User: The target is the bacterial phosphocarrier protein HPr: MGRTKSSELEIVNPLGLHARAAAKLVGLANKYESEVWIGKDGQEVNGKSILGVLMLACGQGSRISLRVEGKDADKAHGALADLVGAGFGEI

The starting nanobody is: QVQLQESGGGLVQPGGSLRLSCAASGTDVRSVGMGWYRQAPGKERELVASITYEDDIEYAESVEGRFTISRDNVKNTLYLQMNSLKPEDTAMYYCRDYRRQSWGQGTQVTVSS

The two are predicted to dock like this:
């Protein structure tokens, strides 16, 4: 039985979740076995899908949800939350 | 509530060393990613060094080999050891908690002969 970790995060870098930032997010998410779901404005996408993540069109200041489900959910959630909070290395 | 307090700055000659401290409360330095940033007058704030909760470390190219980020989980404190300081390292230095988006008030480092 896997664990679920959820939180709400803010996009902090000026360019937001554009192609390079999305690639970093998706690449990191794919290192974990847990399912990763990213939500905005009632829409939830697979955090391991670059096309899904790009479709959210998150700009600076956007609030997103991060829902991670699986046996490594604690580690995956922590790593992803830190990446978002660090502005994907762009700040 | 997270509070971050930087200290350890000061005036130092080129080639000298300083150790900055960032004492944290309201958060656990071992459970969140953190970083050191600096801002010189008229410049944008820039990343100096970061450490993830899994101990992955990154440095700005301008400080690699001279600066070392670390943390002391017992004292709940983030450190920046700065060696071989240069005049271009002069800036206000800040620590940052990535999870809560908290910043400290900053500590001034001035490198001048």
């Amino acid at each position: 039985m896997g664990r679920t970790k959820s939180s709400e995060l803010e996009i902090v870098n000026p360019l937001g979740l554009h192609a390079r930032a999305a690639a970093k997010l998706v690449g990191l998410a794919n290192k974990y076995e847990s399912e990763v779901w990213i939500g905005k404005d009632g829409q939830e996408v697979n955090g391991k899908s670059i096309l899904g993540v790009l479709m959210l069109a998150c700009g600076q200041g956007s609030r997103i949800s991060l829902r991670v489900e699986g046996k490594d959910a604690d580690k995956a959630h922590g790593a992803l939350a830190d990446l978002v909070g660090a502005g994907f290395g762009e700040i | 509530q997270v509070q971050l307090q930087e200290s350890g700055g000061g005036l130092v000659q080129p080639g000298g060393s300083l150790r900055l401290s960032c004492a944290a409360s309201g958060t656990d330095v071992r459970s969140v990613g953190m970083g050191w940033y600096r801002q010189a007058p008229g410049k944008e704030r820039e990343l100096v060094a970061s450490i993830t909760y899994e101990d992955d470390i990154e440095y700005a190219e301008s400080v690699e080999g001279r600066f070392t980020i670390s943390r002391d989980n017992v004292k709940n404190t983030l450190y920046l050891q700065m060696n071989s300081l240069k005049p271009e390292d002069t800036a206000m230095y800040y620590c940052r908690d990535y999870r809560r988006q908290s910043w400290g008030q900053g500590t001034q480092v001035t490198v001048s002969s």

Advisor: All structures and binding effects here are predictions from evaluating modelled interfaces, not measurements.

User: Numbering each chain sequentially, what do the nanobody mutations Y53->F in CDR2 and R100->H in CDR3 do? Neither residue has a reliable starting placement.

Advisor: Predicted affinity rises sharply, making this the running best. F53 rests against target G78 and A79, while H100 makes no stable contact. Phenylalanine plausibly suits that patch of small helix residues, though the mutations are not separated.

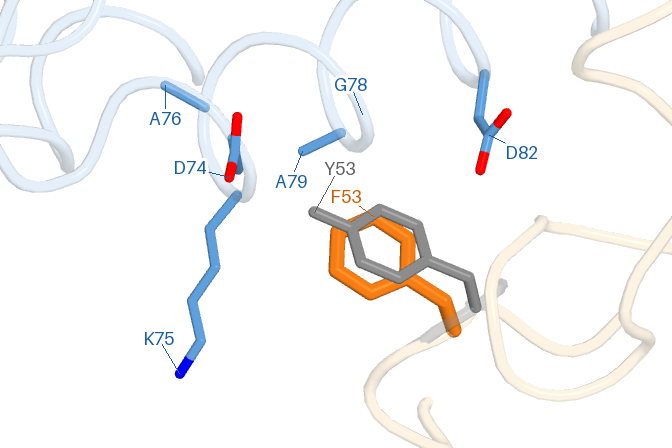
Y53->F near target K75, G78 and A79, with the old side chain gray, the new orange and target residues blue. In every panel, a dashed line is a polar contact in that particular model; a bond that most other predictions lack is treated as absent in the text.

User: What about R99->H in CDR3? The arginine lies against target G78 and binds D82 through a salt bridge and a backbone hydrogen bond.

Advisor: Predicted affinity rises, and H99 joins the running best. It hydrogen-bonds to target D82 and the G78 backbone, and also contacts A81. The compact ring may fit closely against the helix. Binder F53 gains a backbone bond to D82, and binder Q101 trades target G85 for L9.

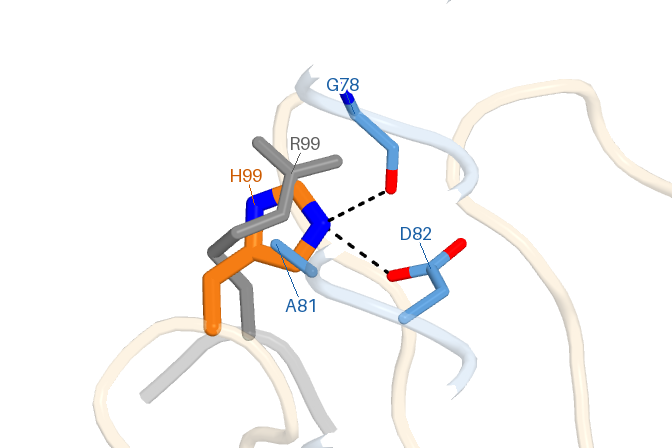
R99->H beside target G78, A81 and D82.

User: Binder Y98 in CDR3 covers target D82, G85 and A86. How does Y98->K fare?

Advisor: There is a steep fall in predicted affinity, and no dependable pose. A flexible, charged chain probably cannot replace a broad ring over glycine and alanine.

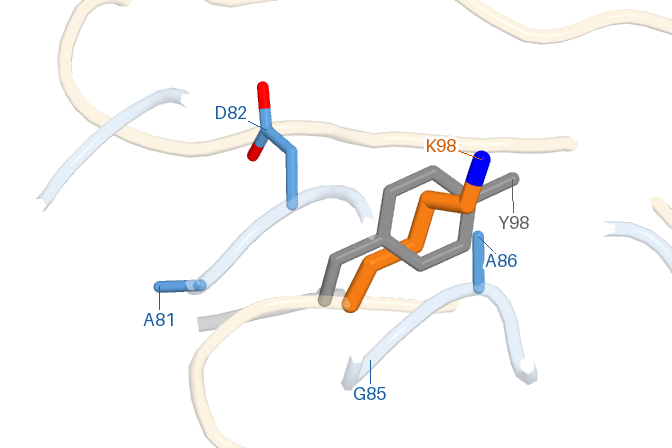
Y98->K, overlaid on the earlier pose, near target D82, G85 and A86.

User: And F53->M, E54->L and Y98->L? F53 contacts target K75, G78, A79 and D82, E54 grazes K75, and Y98 covers D82, G85 and A86.

Advisor: Predicted affinity falls a long way, leaving the placement uncertain. Losing both aromatic rings may matter, but no single mutation can be blamed.

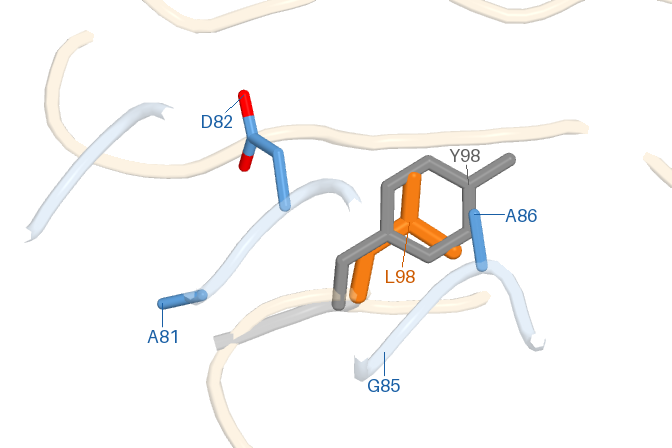
Y98->L, overlaid on the earlier pose, near target D82, G85 and A86.

User: What of V32->A and G33->E in CDR1, with H99->F? V32 brushes target D82, G33 bonds to it through the backbone, and H99 engages G78, A81 and D82.

Advisor: The fall in predicted affinity is large, with no settled pose. Glutamate could repel target D82, and phenylalanine lacks histidine's hydrogen-bonding atoms.

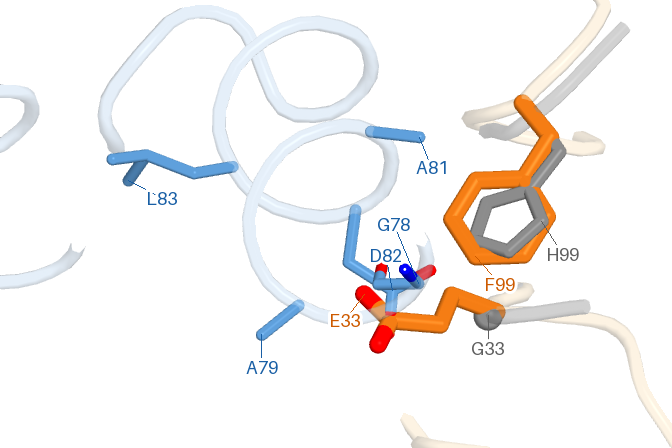
H99->F and G33->E, overlaid on the earlier pose, near target G78, A81 and D82.

User: What does G33->S do alone, given glycine's backbone bond to target D82?

Advisor: Predicted affinity falls sharply. Serine keeps that bond and adds its own to D82, but binder F53 loses target K75 and its D82 bond, and binder H99 loses its bond to the G78 backbone. Even a small side chain seems to displace the neighboring loops.

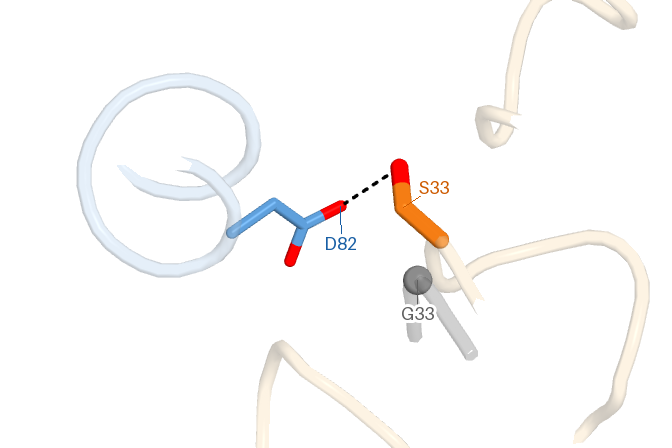
G33->S beside target D82.

User: Suppose G33->S comes with F53->N and Y98->F? All the original residues contact target D82, with F53 also on K75, G78 and A79, and Y98 on G85 and A86.

Advisor: Predicted affinity again falls far, and no reliable pose emerges. G33->S is costly alone, so the others' effects are unclear.

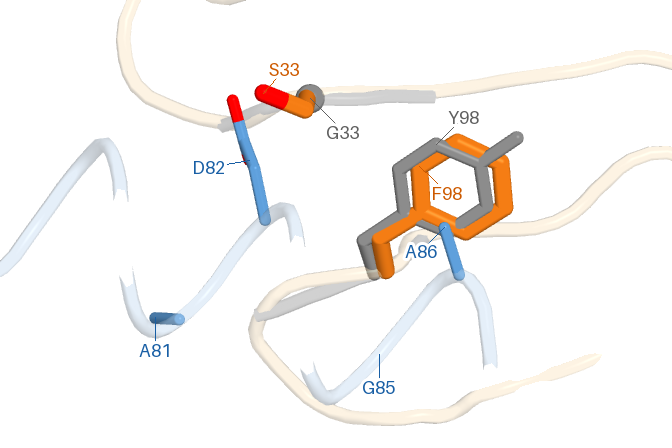
Y98->F and G33->S, overlaid on the earlier pose, near target D82, G85 and A86.

User: And G33->S and Y98->F with T52->S in CDR2? T52 only skims target D82, which G33 and Y98 also contact.

Advisor: This round brings a large fall in predicted affinity and an uncertain pose. Serine at 33 could account for it, leaving the value of Y98's hydroxyl unknown.

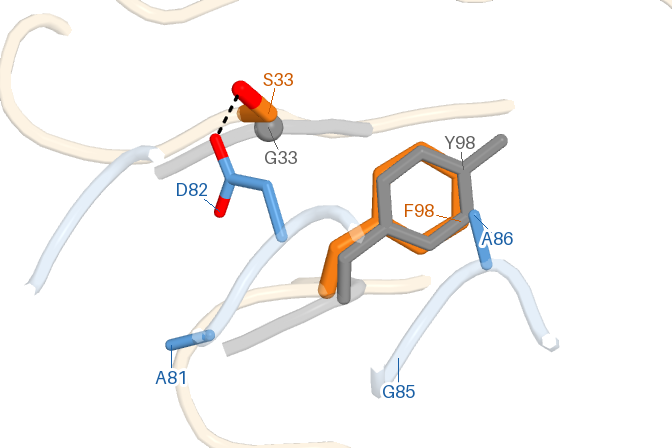
Y98->F and G33->S near target D82, G85 and A86.

User: How about R30->S in CDR1 and Q101->N in CDR3? R30 has no lasting contact, while Q101 lies along target L9 and E10 and bonds to the E10 backbone.

Advisor: Predicted affinity falls. S30 makes no stable contact either. N101 hydrogen-bonds to E10 but loses the packing, and binder Y37 leaves target I91. Asparagine may be too short to lie along that strand.

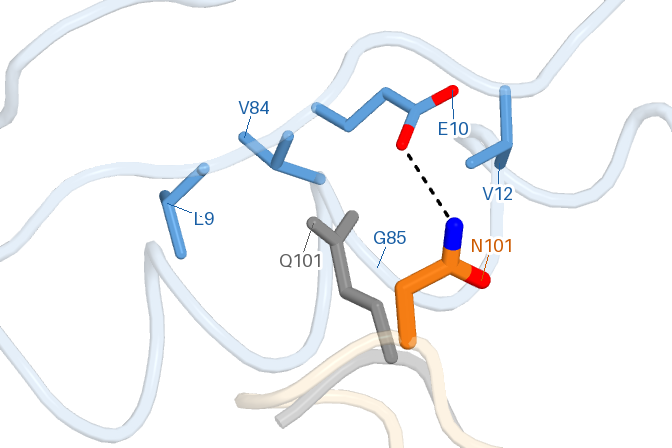
Q101->N near target L9 and E10.

User: What happens with G33->N and R96->T? G33 bonds to target D82, while R96 in CDR3 bonds to the G85 backbone and leans on I91.

Advisor: Predicted affinity falls heavily, with no trustworthy pose. Asparagine may crowd position 33, and threonine probably lacks arginine's reach.

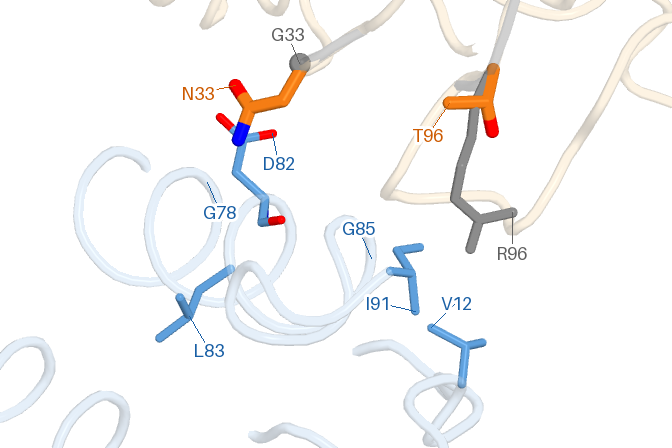
G33->N and R96->T, overlaid on the earlier pose, near target D82, G85 and I91.

User: What about D28->I and R30->S in CDR1, with H99->R? D28 and R30 have no stable contacts, and H99 engages target G78, A81 and D82.

Advisor: Predicted affinity rises greatly, and all three enter the running best. R99 restores the salt bridge and backbone bond to target D82. Binder E54 gains a salt bridge to target K75 and Q101 returns from target L9 to G85, while F53 loses its D82 bond.

I28 and S30 make no lasting contact. Since histidine beat arginine earlier, the CDR1 mutations may help indirectly or alter which residue suits position 99. The contacts do not settle this.

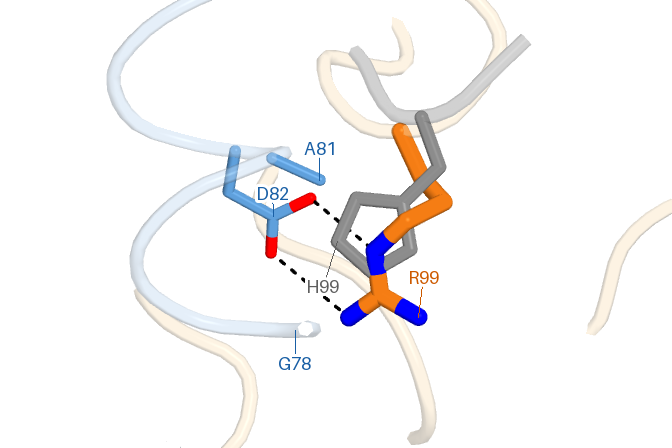
H99->R beside target G78, A81 and D82.

User: And F53->Y with Y98->D? F53 sits on target K75, G78 and A79, and Y98 on D82, G85 and A86.

Advisor: Predicted affinity falls steeply. Y53 bonds to the target K75 backbone but packs only against G78, while D98 retains only A86. Binder E54 loses its salt bridge. Aspartate covers less surface and may repel target D82.

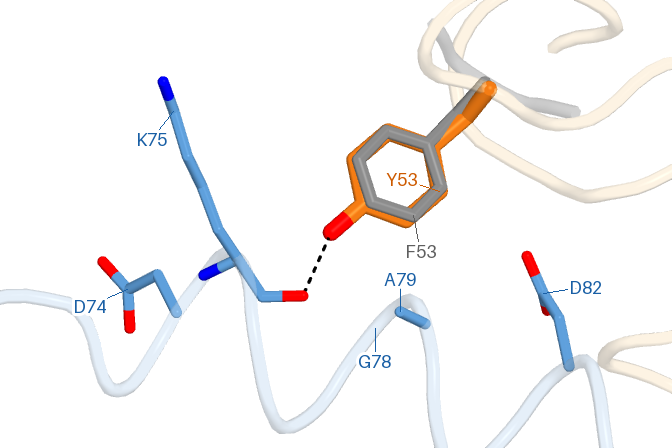
F53->Y near target K75, G78 and A79.

User: What do R96->Y and R99->Y do? R96 contacts target G85 and I91, and R99 contacts G78 and pairs with D82.

Advisor: A large fall in predicted affinity follows. Y96 preserves the G85 backbone bond and I91 contact, but Y99 shifts to target S7, H77 and A81. The salt bridges to target D82 and K75 both vanish, a likely cost.

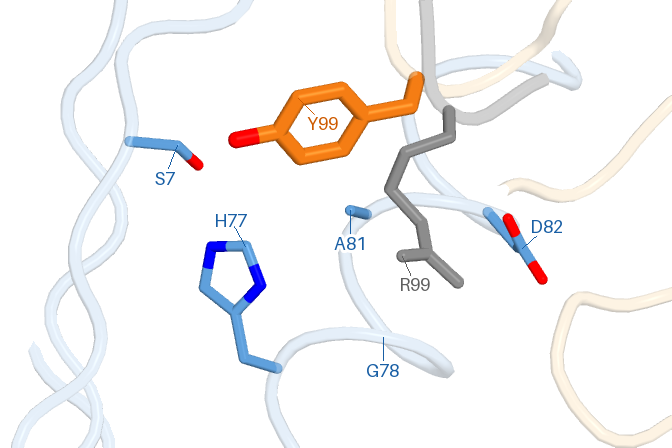
R99->Y near target S7, H77, A81 and D82.

User: How do F53->N, R96->T and Y98->R fare? The originals cover target K75, G78 and A79; G85 and I91; and D82, G85 and A86, respectively.

Advisor: Predicted affinity falls far, and the placement becomes unreliable. Removing so much packing at once probably leaves too little to anchor the nanobody.

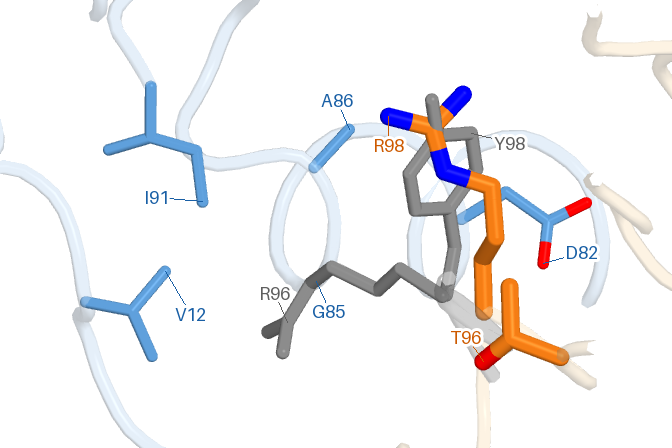
Y98->R and R96->T near target D82, G85, A86 and I91.

User: What about I28->D and F53->Y? I28 has no stable contact, and F53 lies on target K75, G78 and A79.

Advisor: The predicted affinity falls markedly. D28 makes no stable contact, while Y53 keeps the packing and bonds to the K75 backbone. However, binder E54 swaps its salt bridge for a hydrogen bond to target Y32, and binder Q101 loses packing against target E10. The hydroxyl may shift CDR2, or losing I28 may matter indirectly.

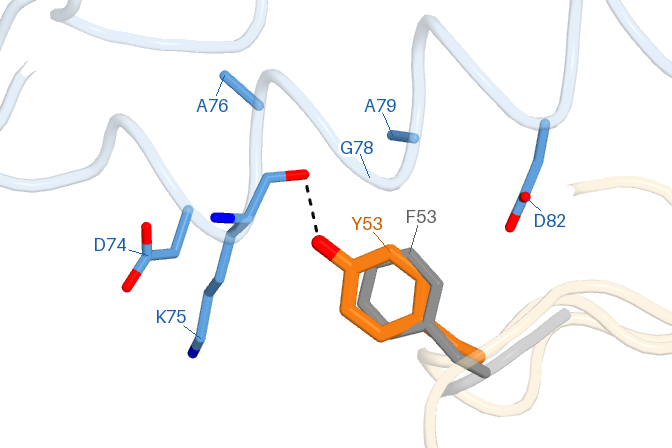
F53->Y near target K75, G78 and A79.

User: And F53->L with R99->Y? F53 covers target K75, G78 and A79, while R99 contacts G78 and pairs with D82.

Advisor: Predicted affinity falls substantially. L53 merely grazes the helix. Y99 bonds to target H77 and keeps the backbone bond to D82, but the D82 and K75 salt bridges are gone. Looser packing and lost charge pairing may both contribute.

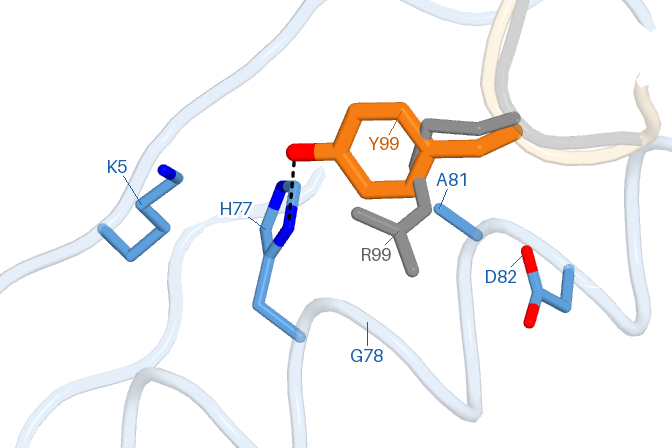
R99->Y near target H77, G78, A81 and D82.

User: What of F53->I, E54->V and R96->S? F53 covers target K75, G78 and A79, E54 pairs with K75, and R96 contacts G85 and I91.

Advisor: There is a large fall in predicted affinity. I53 reaches only target G78, and V54 and S96 make no stable contact. These shorter side chains apparently leave both ends of the helix poorly held.

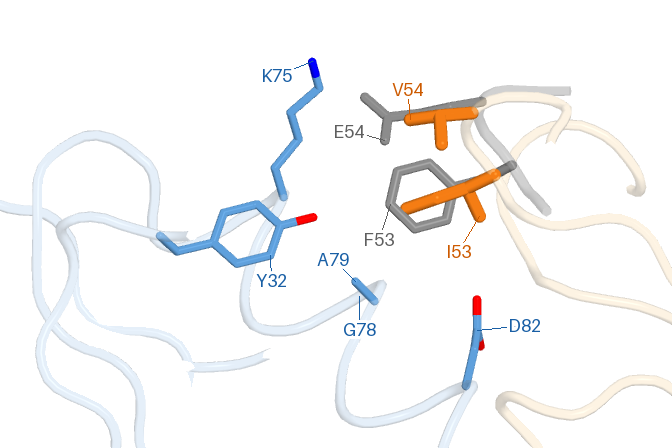
F53->I and E54->V near target K75, G78 and A79.

User: Which design is best overall, and what does this target want?

Advisor: The best carries D28->I, R30->S, Y53->F and R100->H, with R99 restored. Its predicted affinity is far above the start's, and its modelled interface is confident.

Its sequence is: QVQLQESGGGLVQPGGSLRLSCAASGTIVSSVGMGWYRQAPGKERELVASITFEDDIEYAESVEGRFTISRDNVKNTLYLQMNSLKPEDTAMYYCRDYRHQSWGQGTQVTVSS

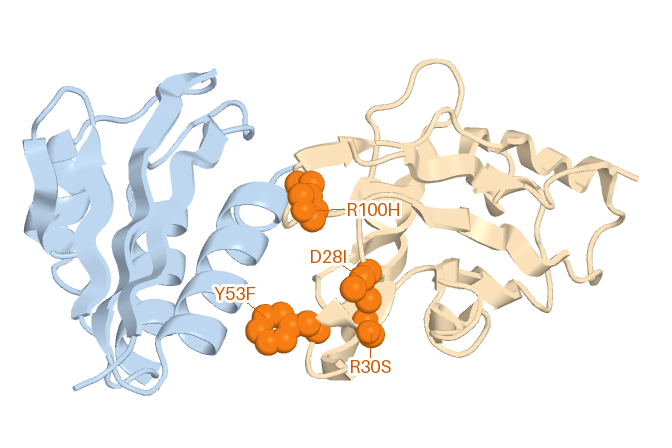
The final complex, with the target pale blue, the binder pale orange and side chains differing from the start as orange spheres.

The predictions favor covering the target helix from K75 to A86 with aromatic rings: binder F53 over G78 and A79, and Y98 over G85 and A86. Target D82 is the polar hub, bonding to the backbone of binder G33 and pairing with R99, although histidine at 99 does better in an earlier background.

At the edges, they favor an acidic binder E54 opposite target K75, a long R96 reaching the target G85 backbone and I91, and Q101 along target E10. Framework Y37 also rests on I91. Binder I28, S30 and H100 accompany the gains without stable contacts, so their roles remain uncertain.

The clearest things to avoid are a side chain at binder position 33 and losing the ring at 98. Designs that replace F53, shorten R96 or Q101, or put phenylalanine or tyrosine at 99 also have lower predicted affinity, though always alongside other mutations. An added hydrogen bond is not favored when it costs the surrounding fit.